# Mutating a nanobody against bacterial holo-[acyl-carrier-protein] synthase

Target, holo-[acyl-carrier-protein] synthase: MIAGIGIDIVDIARIEALLNRYGMRFLRRILSAEEISFCAGRHDAASCVAGRFAVKEAAFKALSMGRSSGIAFKDIVVDAAGGAPRLTLAGRALARASGLGVSRSLVSISHDHGCAVAIVILETA

Starting nanobody: QVQLQESGGGLVQPGGSLRLSCAASGTPSLAYRSGWYRQAPGKERELVASIRFSGSLDYAESVEGRFTISRDNVKNTLYLQMNSLKPEDTAMYYCRDYLEDSWGQGTQVTVSS

A model of the two together, with the target as the first chain:
């Protein structure tokens, strides 16, 4: 059964503006150190960052939670070591997902036309 | 934290070429936004070339067509290829990491007959 679904679209230029204004403080707020290093190794680092930001926003929506609920961006981590992106939840995001009976999280990311889009699907057993 | 080390400067005749390198250790932030600046004696530090977050390139008008900025994100290294060098290009050249707001120690370029 589907317990939640979220979608988000991110303009890469918006991410660039935040990086220009706030620098590494912005990246450290939204990405883990591992995610920062992963994206830096990509030829399209800008798209990588925007995609991960879109995943985290989509995950907030799929959990039916706003950022005021205390969920940190780092509680939602994208791991792409095996090629396809996978989602790991921690902290309050994990607690919320557990309360919804979530047993599996699915994520897909696409990039086109200066934007990143992400969908997150939360499944129950 | 990031530490930046420039190399490749030196003495060259007018019309000559040099290739500057900036190797970074620590956080791989050069891949996000970085650039080259220069400072001649008695002058303010000025932008020479930069690579934006998007990968777009900026050049100072005085060097456009003669200098080429590039980077190797795997090696965490920023480059500046300088061709058709002029005495006016004589300066200390600095690598900048915009996200960490960090500068290297500089490498001297001297264009003189």
């Amino acid at each position: 059964m589907i317990a939640g679904i979220g979608i988000d679209i991110v303009d890469i230029a918006r991410i660039e503006a935040l990086l220009n204004r706030y620098g590494m403080r912005f990246l450290r707020r939204i990405l883990s150190a591992e995610e920062i290093s992963f994206c830096a190794g990509r030829h399209d680092a800008a798209s990588c960052v925007a995609g991960r930001f879109a995943v985290k926003e989509a995950a907030f929506k799929a959990l039916s939670m706003g950022r005021s609920s205390g969920i940190a961006f780092k509680d939602i981590v994208v791991d792409a070591a095996g090629g396809a992106p996978r989602l790991t939840l921690a902290g309050r995001a994990l607690a919320r997902a557990s309360g919804l009976g979530v047993s599996r999280s699915l994520v897909s990311i696409s990039h086109d036309h200066g934007c990143a889009v992400a969908i997150v699907i939360l499944e129950t057993a | 934290q990031v530490q930046l080390q420039e190399s490749g400067g030196g003495l060259v005749q007018p019309g000559g070429s040099l290739r500057l390198s900036c190797a970074a250790s620590g956080t791989p932030s050069l891949a996000y936004r970085s650039g080259w600046y220069r400072q001649a004696p008695g002058k303010e530090r000025e932008l020479v070339a930069s690579i934006r977050f998007s990968g777009s390139l900026d050049y100072a008008e005085s060097v456009e067509g003669r200098f080429t900025i590039s980077r190797d994100n795997v090696k965490n290294t920023l480059y500046l290829q300088m061709n058709s060098l002029k005495p006016e290009d004589t300066a200390m050249y600095y690598c900048r990491d915009y996200l960490e707001d960090s500068w290297g120690q500089g490498t001297q370029v001297t264009v003189s007959s």

The site is a mostly helical surface where the target's hydrophobic L19, M24, L27, I36, A40 and V49 lie near the polar E16 and N20. All three nanobody CDR loops reach it. Numbering runs sequentially along each chain, without an antibody scheme.

All structures and outcomes here are computed by modelling, with nothing measured in an assay. Each trial mutates the baseline, the best design so far, and is compared with it.

## Trial 1: T27W/S29F/F53L

In CDR1, T27 rests on target M24, which S29 only grazes. In CDR2, F53 lies against target E16 and L19. The predicted effect of the three mutations is much weaker binding. The variant cannot be placed confidently, and either the added bulk or the lost ring could be responsible.

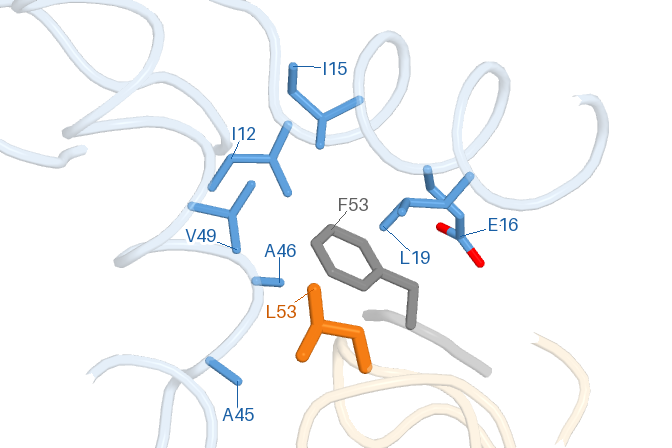
F53L on the earlier pose near target I12, E16 and L19, with the old side chain gray, the new one orange and target residues blue. Each close-up shows one of several predicted models, with close polar atoms joined by dashes; the description keeps to bonds found in a majority of the models.

## Trial 2: P28T/Y32F/L99F

Binder P28 touches target A40. Y32 sits among target L27, I36, A40, A45 and V49 and hydrogen-bonds to the I36 backbone. In CDR3, L99 meets target L19, G23, M24 and L27, with a backbone hydrogen bond to M24. This variant is predicted to be by far the stronger binder, and it becomes the baseline.

T28 keeps target A40, F32 adds M24, and F99 covers L19 and M24. Both hydrogen bonds go, but binder F53 gains target I12 and a backbone hydrogen bond to E16. Better hydrophobic seating may outweigh the losses, though no single mutation can take the credit.

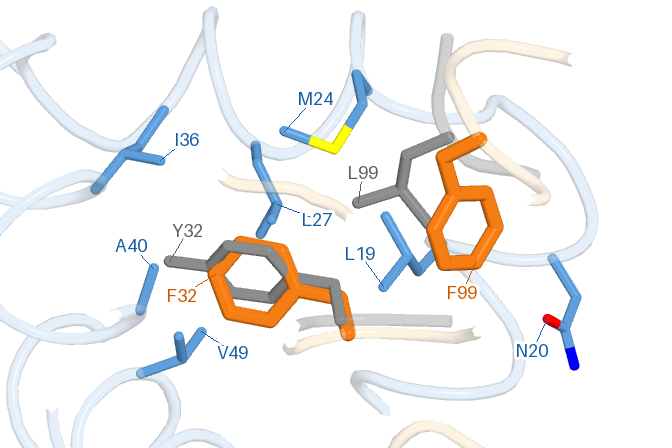
Y32F and L99F beside target L19, M24, L27 and I36.

## Trial 3: F53Y

Binder F53 now nestles among target I12, I15, E16, L19, A46 and V49. The bottom line on F53Y is far poorer predicted binding. No reliable pose emerges. Tyrosine adds only a hydroxyl, which suggests that this largely nonpolar pocket lacks the room or a polar partner for it.

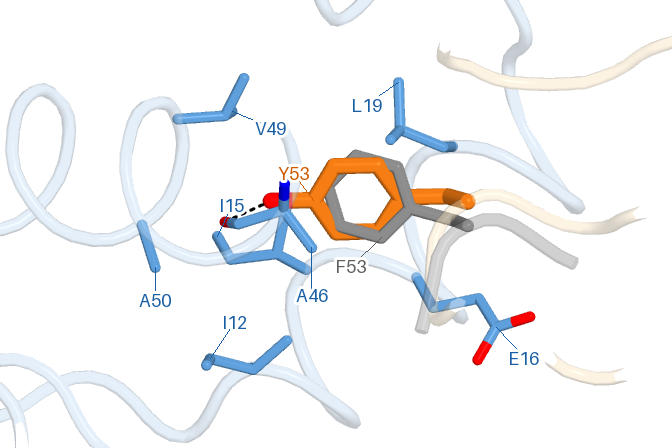
F53Y among target I12, I15, L19 and V49.

## Trial 4: T28A/F53L/S54I

Binder T28 touches target A40, F53 fills its pocket, and S54 makes a backbone hydrogen bond to target E16. This form is predicted to perform far worse than the baseline. Its placement is uncertain. Leucine may underfill the pocket, but the other mutations cloud that reading.

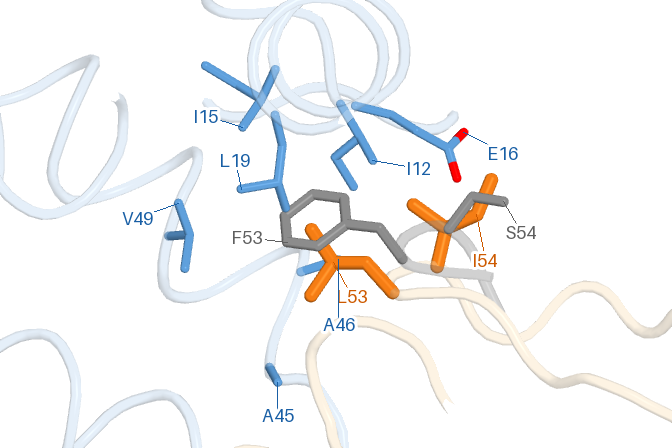
F53L and S54I on the earlier pose, near target I12, E16 and L19.

## Trial 5: A31L/S54R/F99W

Binder A31 meets target A40, S54 bonds to E16, and F99 covers L19 and M24. Binding is expected to become much weaker, with no dependable pose. All three side chains grow, so crowding is plausible but cannot be located.

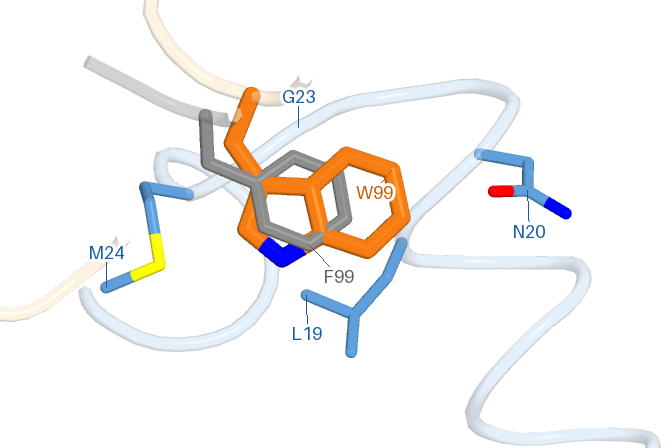
F99W beside target L19, N20, G23 and M24.

## Trial 6: L30F

L30, in CDR1, has no lasting contact with the target. The L30F variant is the stronger binder in the prediction and becomes the baseline. F30 makes no lasting contact either, so the interface does not explain the gain. The ring might steady the loop.

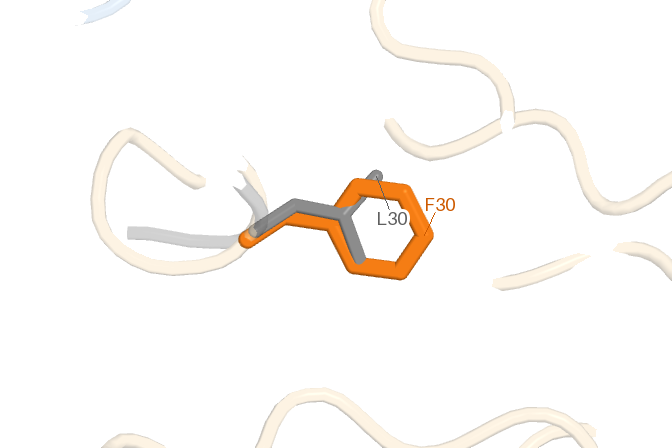
L30F, with no target residue close enough to draw.

## Trial 7: S54K

Binder S54 hydrogen-bonds to target E16 through both backbone and side chain. On balance, S54K leaves predicted binding about the same, and serine stays.

K54 keeps the backbone bond and lies along target I12, A13 and E16, while binder T28 picks up target I36. The extra packing and a positive charge near glutamate may just offset the lost side-chain bond.

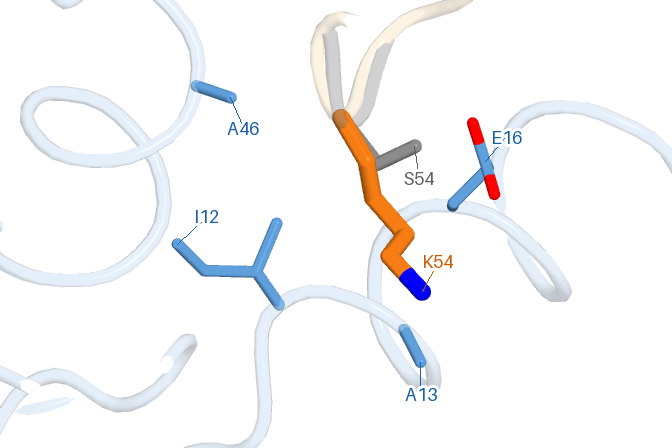
S54K near target I12, A13 and E16.

## Trial 8: S29I/A31V/S54Y

Binder S29 rests on target M24, A31 on A40, and S54 bonds to E16. The modelled variant performs far worse than the baseline. It has no trustworthy pose, perhaps because branched side chains crowd CDR1 or because serine's bond is lost.

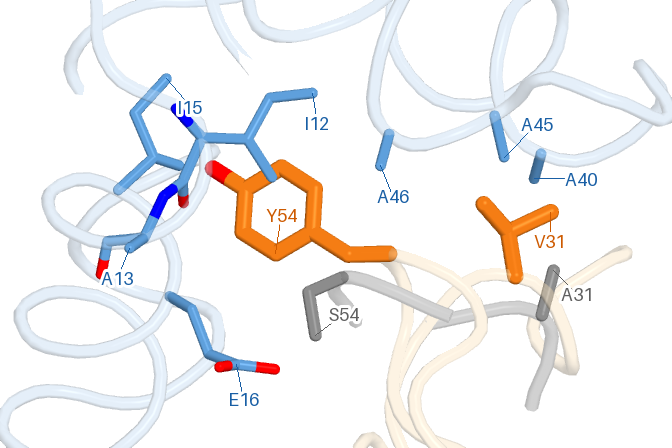
S54Y and A31V on the earlier pose, near target I12, E16 and A40.

## Trial 9: S54E

Here an acid replaces the binder serine that bonds to target E16. The predicted effect is weaker binding. E54 sits close to E16, so charge repulsion probably takes the place of a favorable hydrogen bond.

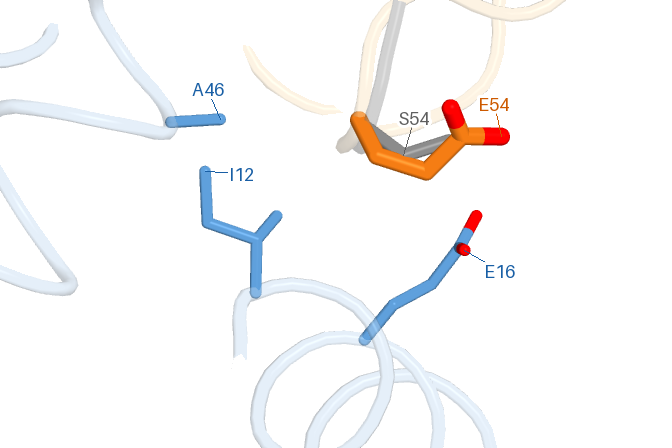
S54E near target I12, E16 and A46.

## Trial 10: Y98H

Y98, in CDR3, just brushes target N20. The Y98H variant is predicted to be neither stronger nor weaker, and tyrosine stays. H98 has no persistent contact, which suggests that the original one contributes little.

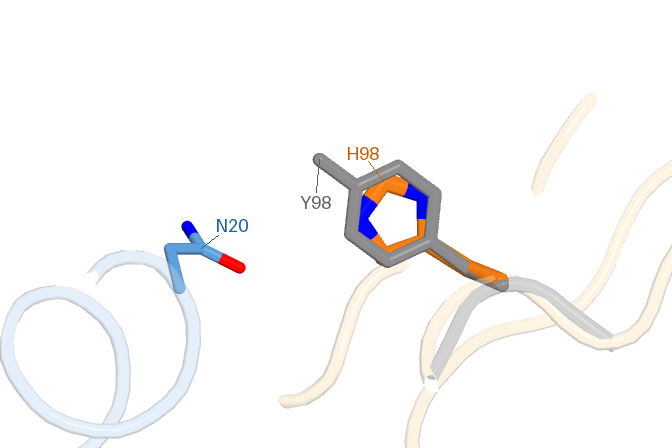
Y98H near target N20.

## Trial 11: T28L

Binder T28 lies against target S37 and A40. For T28L, the prediction comes down to far poorer binding. No convincing pose remains. Leucine is larger and has no hydroxyl, and either difference could matter against these small residues.

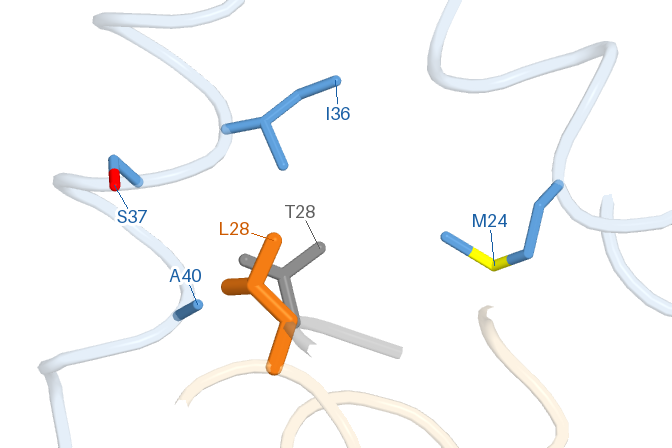
T28L near target I36, S37 and A40.

## Trial 12: S54F

An aromatic ring replaces binder S54, the hydrogen-bond partner of target E16. This form is expected to perform far worse than the baseline.

F54 touches target I12 and E16 but makes neither hydrogen bond, and binder F99 loses target N20. Lysine reaches I12 too while keeping the backbone bond, so packing alone seems a poor substitute for polar pairing here.

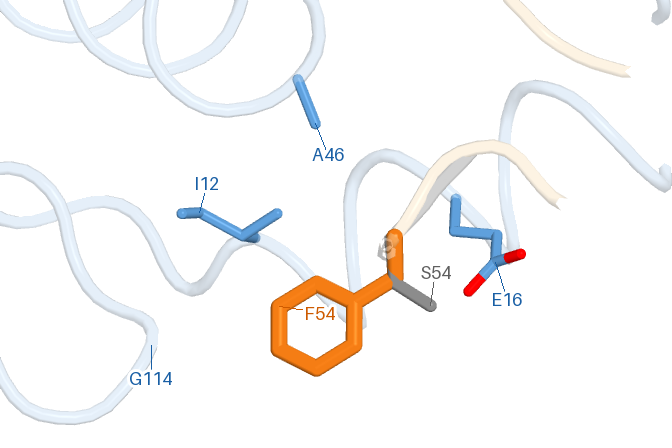
S54F near target I12, E16 and A46.

## Trial 13: T28P/F30S/F99L

Binder T28 touches target S37 and A40, F30 has no regular partner, and F99 spans L19, N20, G23 and M24. Binding is predicted to be much weaker, and the pose is unresolved. Two earlier mutations are reversed and the ring at 30 is removed, so the causes cannot be separated.

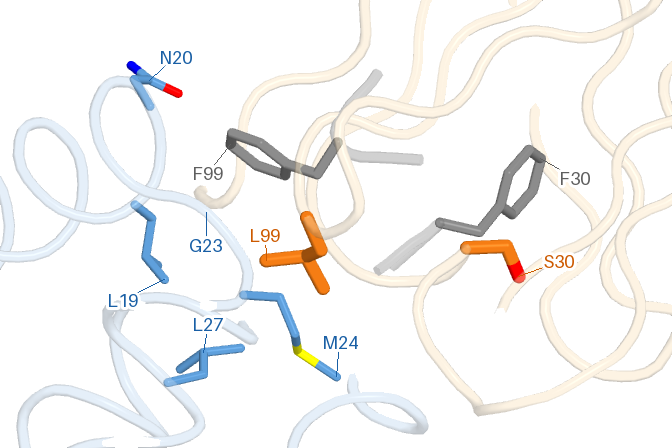
F99L and F30S, with target L19, N20, M24 and L27.

## Trial 14: R33S/F53H/F99W

Binder R33 hydrogen-bonds to target N20, F53 occupies the pocket by I12 and L19, and F99 covers L19 and M24. This variant is computed to be much the weaker binder, with no secure placement. Polar histidine may suit the pocket poorly, and serine is probably too short to reach N20.

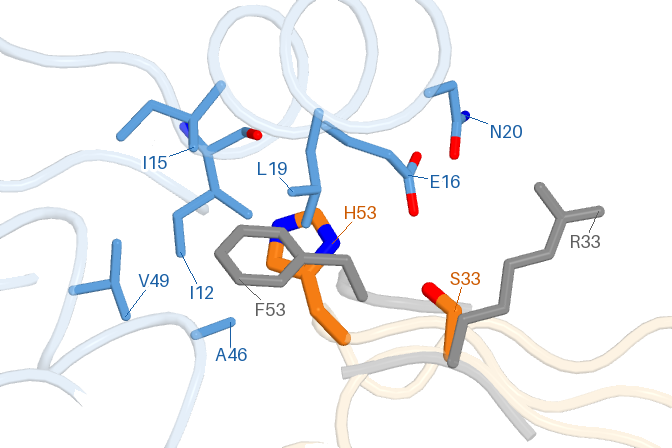
F53H and R33S on the earlier pose, near target I12, L19 and N20.

## Trial 15: F99W

Binder F99, which spans target L19, N20, G23 and M24, now changes alone. The upshot is essentially unaffected predicted binding, and phenylalanine stays.

W99 covers the same residues, although binder R33 loses its bond to N20. This patch apparently accepts a larger ring, so the losses in trials 5 and 14 probably involve the accompanying mutations.

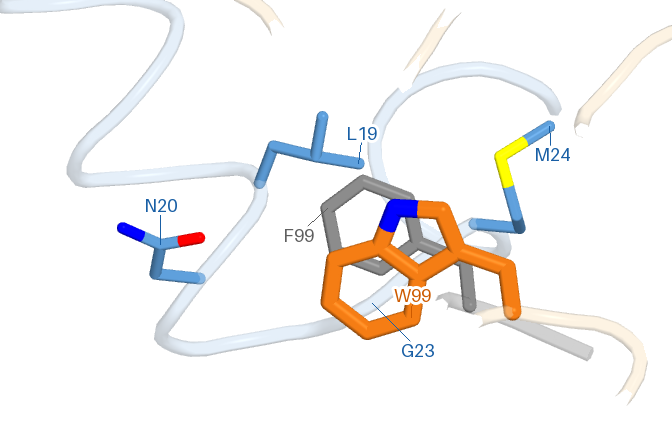
F99W against target L19, N20, G23 and M24.

## Trial 16: A31E/F32L/R52Q

Binder A31 touches target A40, F32 fills the hollow around L27 and I36, and R52 skims E16. This form performs far worse than the baseline in the prediction.

The nanobody adopts a different pose. E31 forms a salt bridge with target R14, L32 meets the target's F26, F53 and F73, and Q52 grazes target E57 and F60. A new charge and a lost ring may together undermine the original fit.

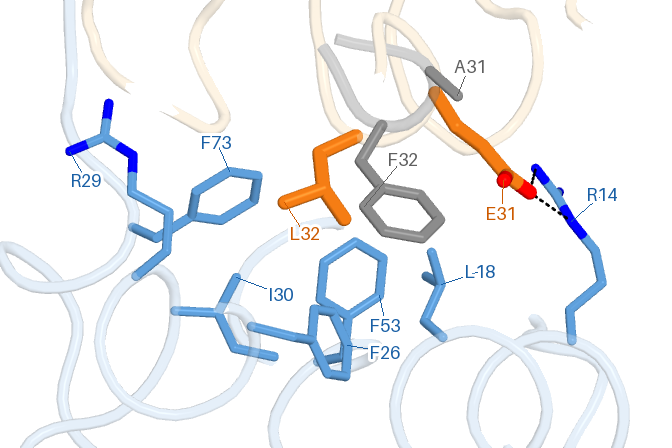
F32L and A31E near target R14, F26 and F73, with the old binder laid onto the new pose.

## Trial 17: T28V

Binder T28, against target S37 and A40, swaps its hydroxyl for a methyl. The expected effect is much weaker binding, with no well-defined pose. Valine nearly matches threonine in shape, so polarity probably matters more than size, here and for leucine. No threonine hydrogen bond to the target is seen that would confirm this.

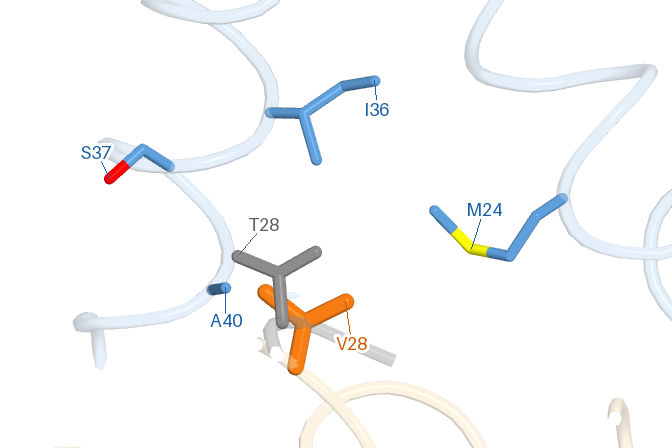
T28V near target I36, S37 and A40.

## Trial 18: T28D/S29Y/R33K

Binder T28 meets target S37 and A40, S29 rests on M24, and R33 bonds to N20. The variant is predicted to bind far more weakly, and its position is in doubt. Added charge, added bulk and a shorter basic side chain could each disturb CDR1.

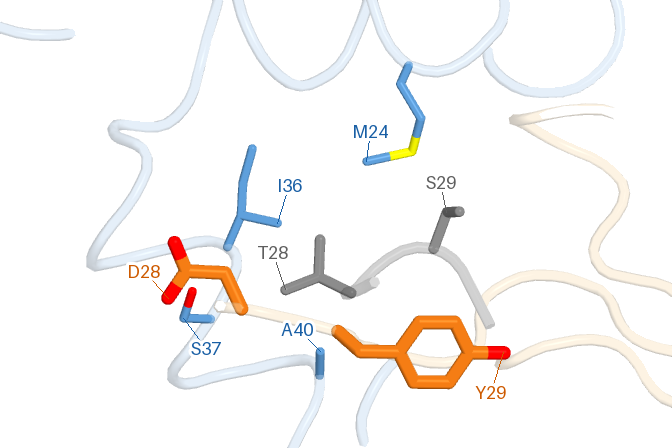
T28D and S29Y on the earlier pose, near target M24, S37 and A40.

## Trial 19: T28L/F32Y/F99L

Binder T28 touches target S37 and A40, F32 sits by L27 and I36, and F99 covers L19 and M24. The net result is far poorer predicted binding, without a credible pose. T28L alone does similar harm, so this says little about the two reversions.

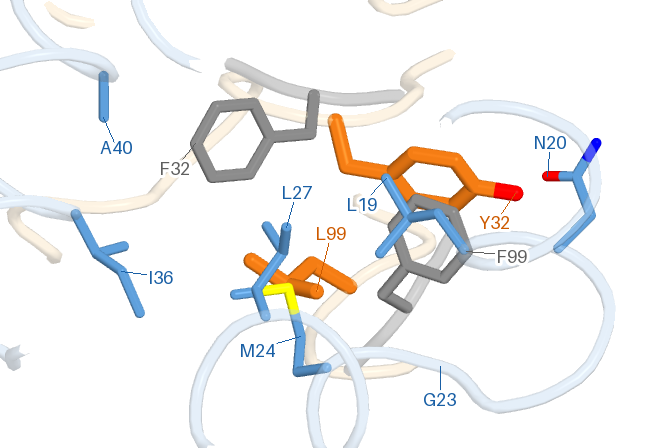
F32Y and F99L on the earlier pose, near target L19, M24, L27 and I36.

## The final design

The best design comes from trial 6 and carries P28T/L30F/Y32F/L99F. It is predicted to bind far better than the start, with a confidently modelled interface.

Final sequence: QVQLQESGGGLVQPGGSLRLSCAASGTTSFAFRSGWYRQAPGKERELVASIRFSGSLDYAESVEGRFTISRDNVKNTLYLQMNSLKPEDTAMYYCRDYFEDSWGQGTQVTVSS

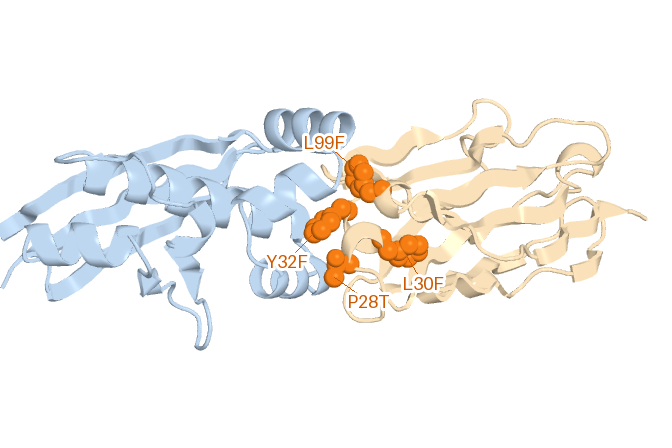
The final complex, with the target pale blue, the binder pale orange and side chains that differ from the start as orange spheres.

## What this target wants

The predictions favor three aromatic anchors on the binder. F32 sits among target M24, L27, I36, A40, A45 and V49. F53 fills the pocket lined by target I12, I15, L19, A46 and V49, where even an added hydroxyl is costly. Position 99 covers target L19 through M24 about equally well with phenylalanine or tryptophan.

Around them, the predictions favor threonine at binder position 28, phenylalanine over leucine at 30, and serine or lysine at 54, facing target E16. The design also keeps small residues at 29 and 31, R33 bonded to target N20, and framework N73 bonded to the target's R42 backbone, though none is tested alone. The predictions argue against valine or leucine at 28, tyrosine at 53, and glutamate or phenylalanine at 54.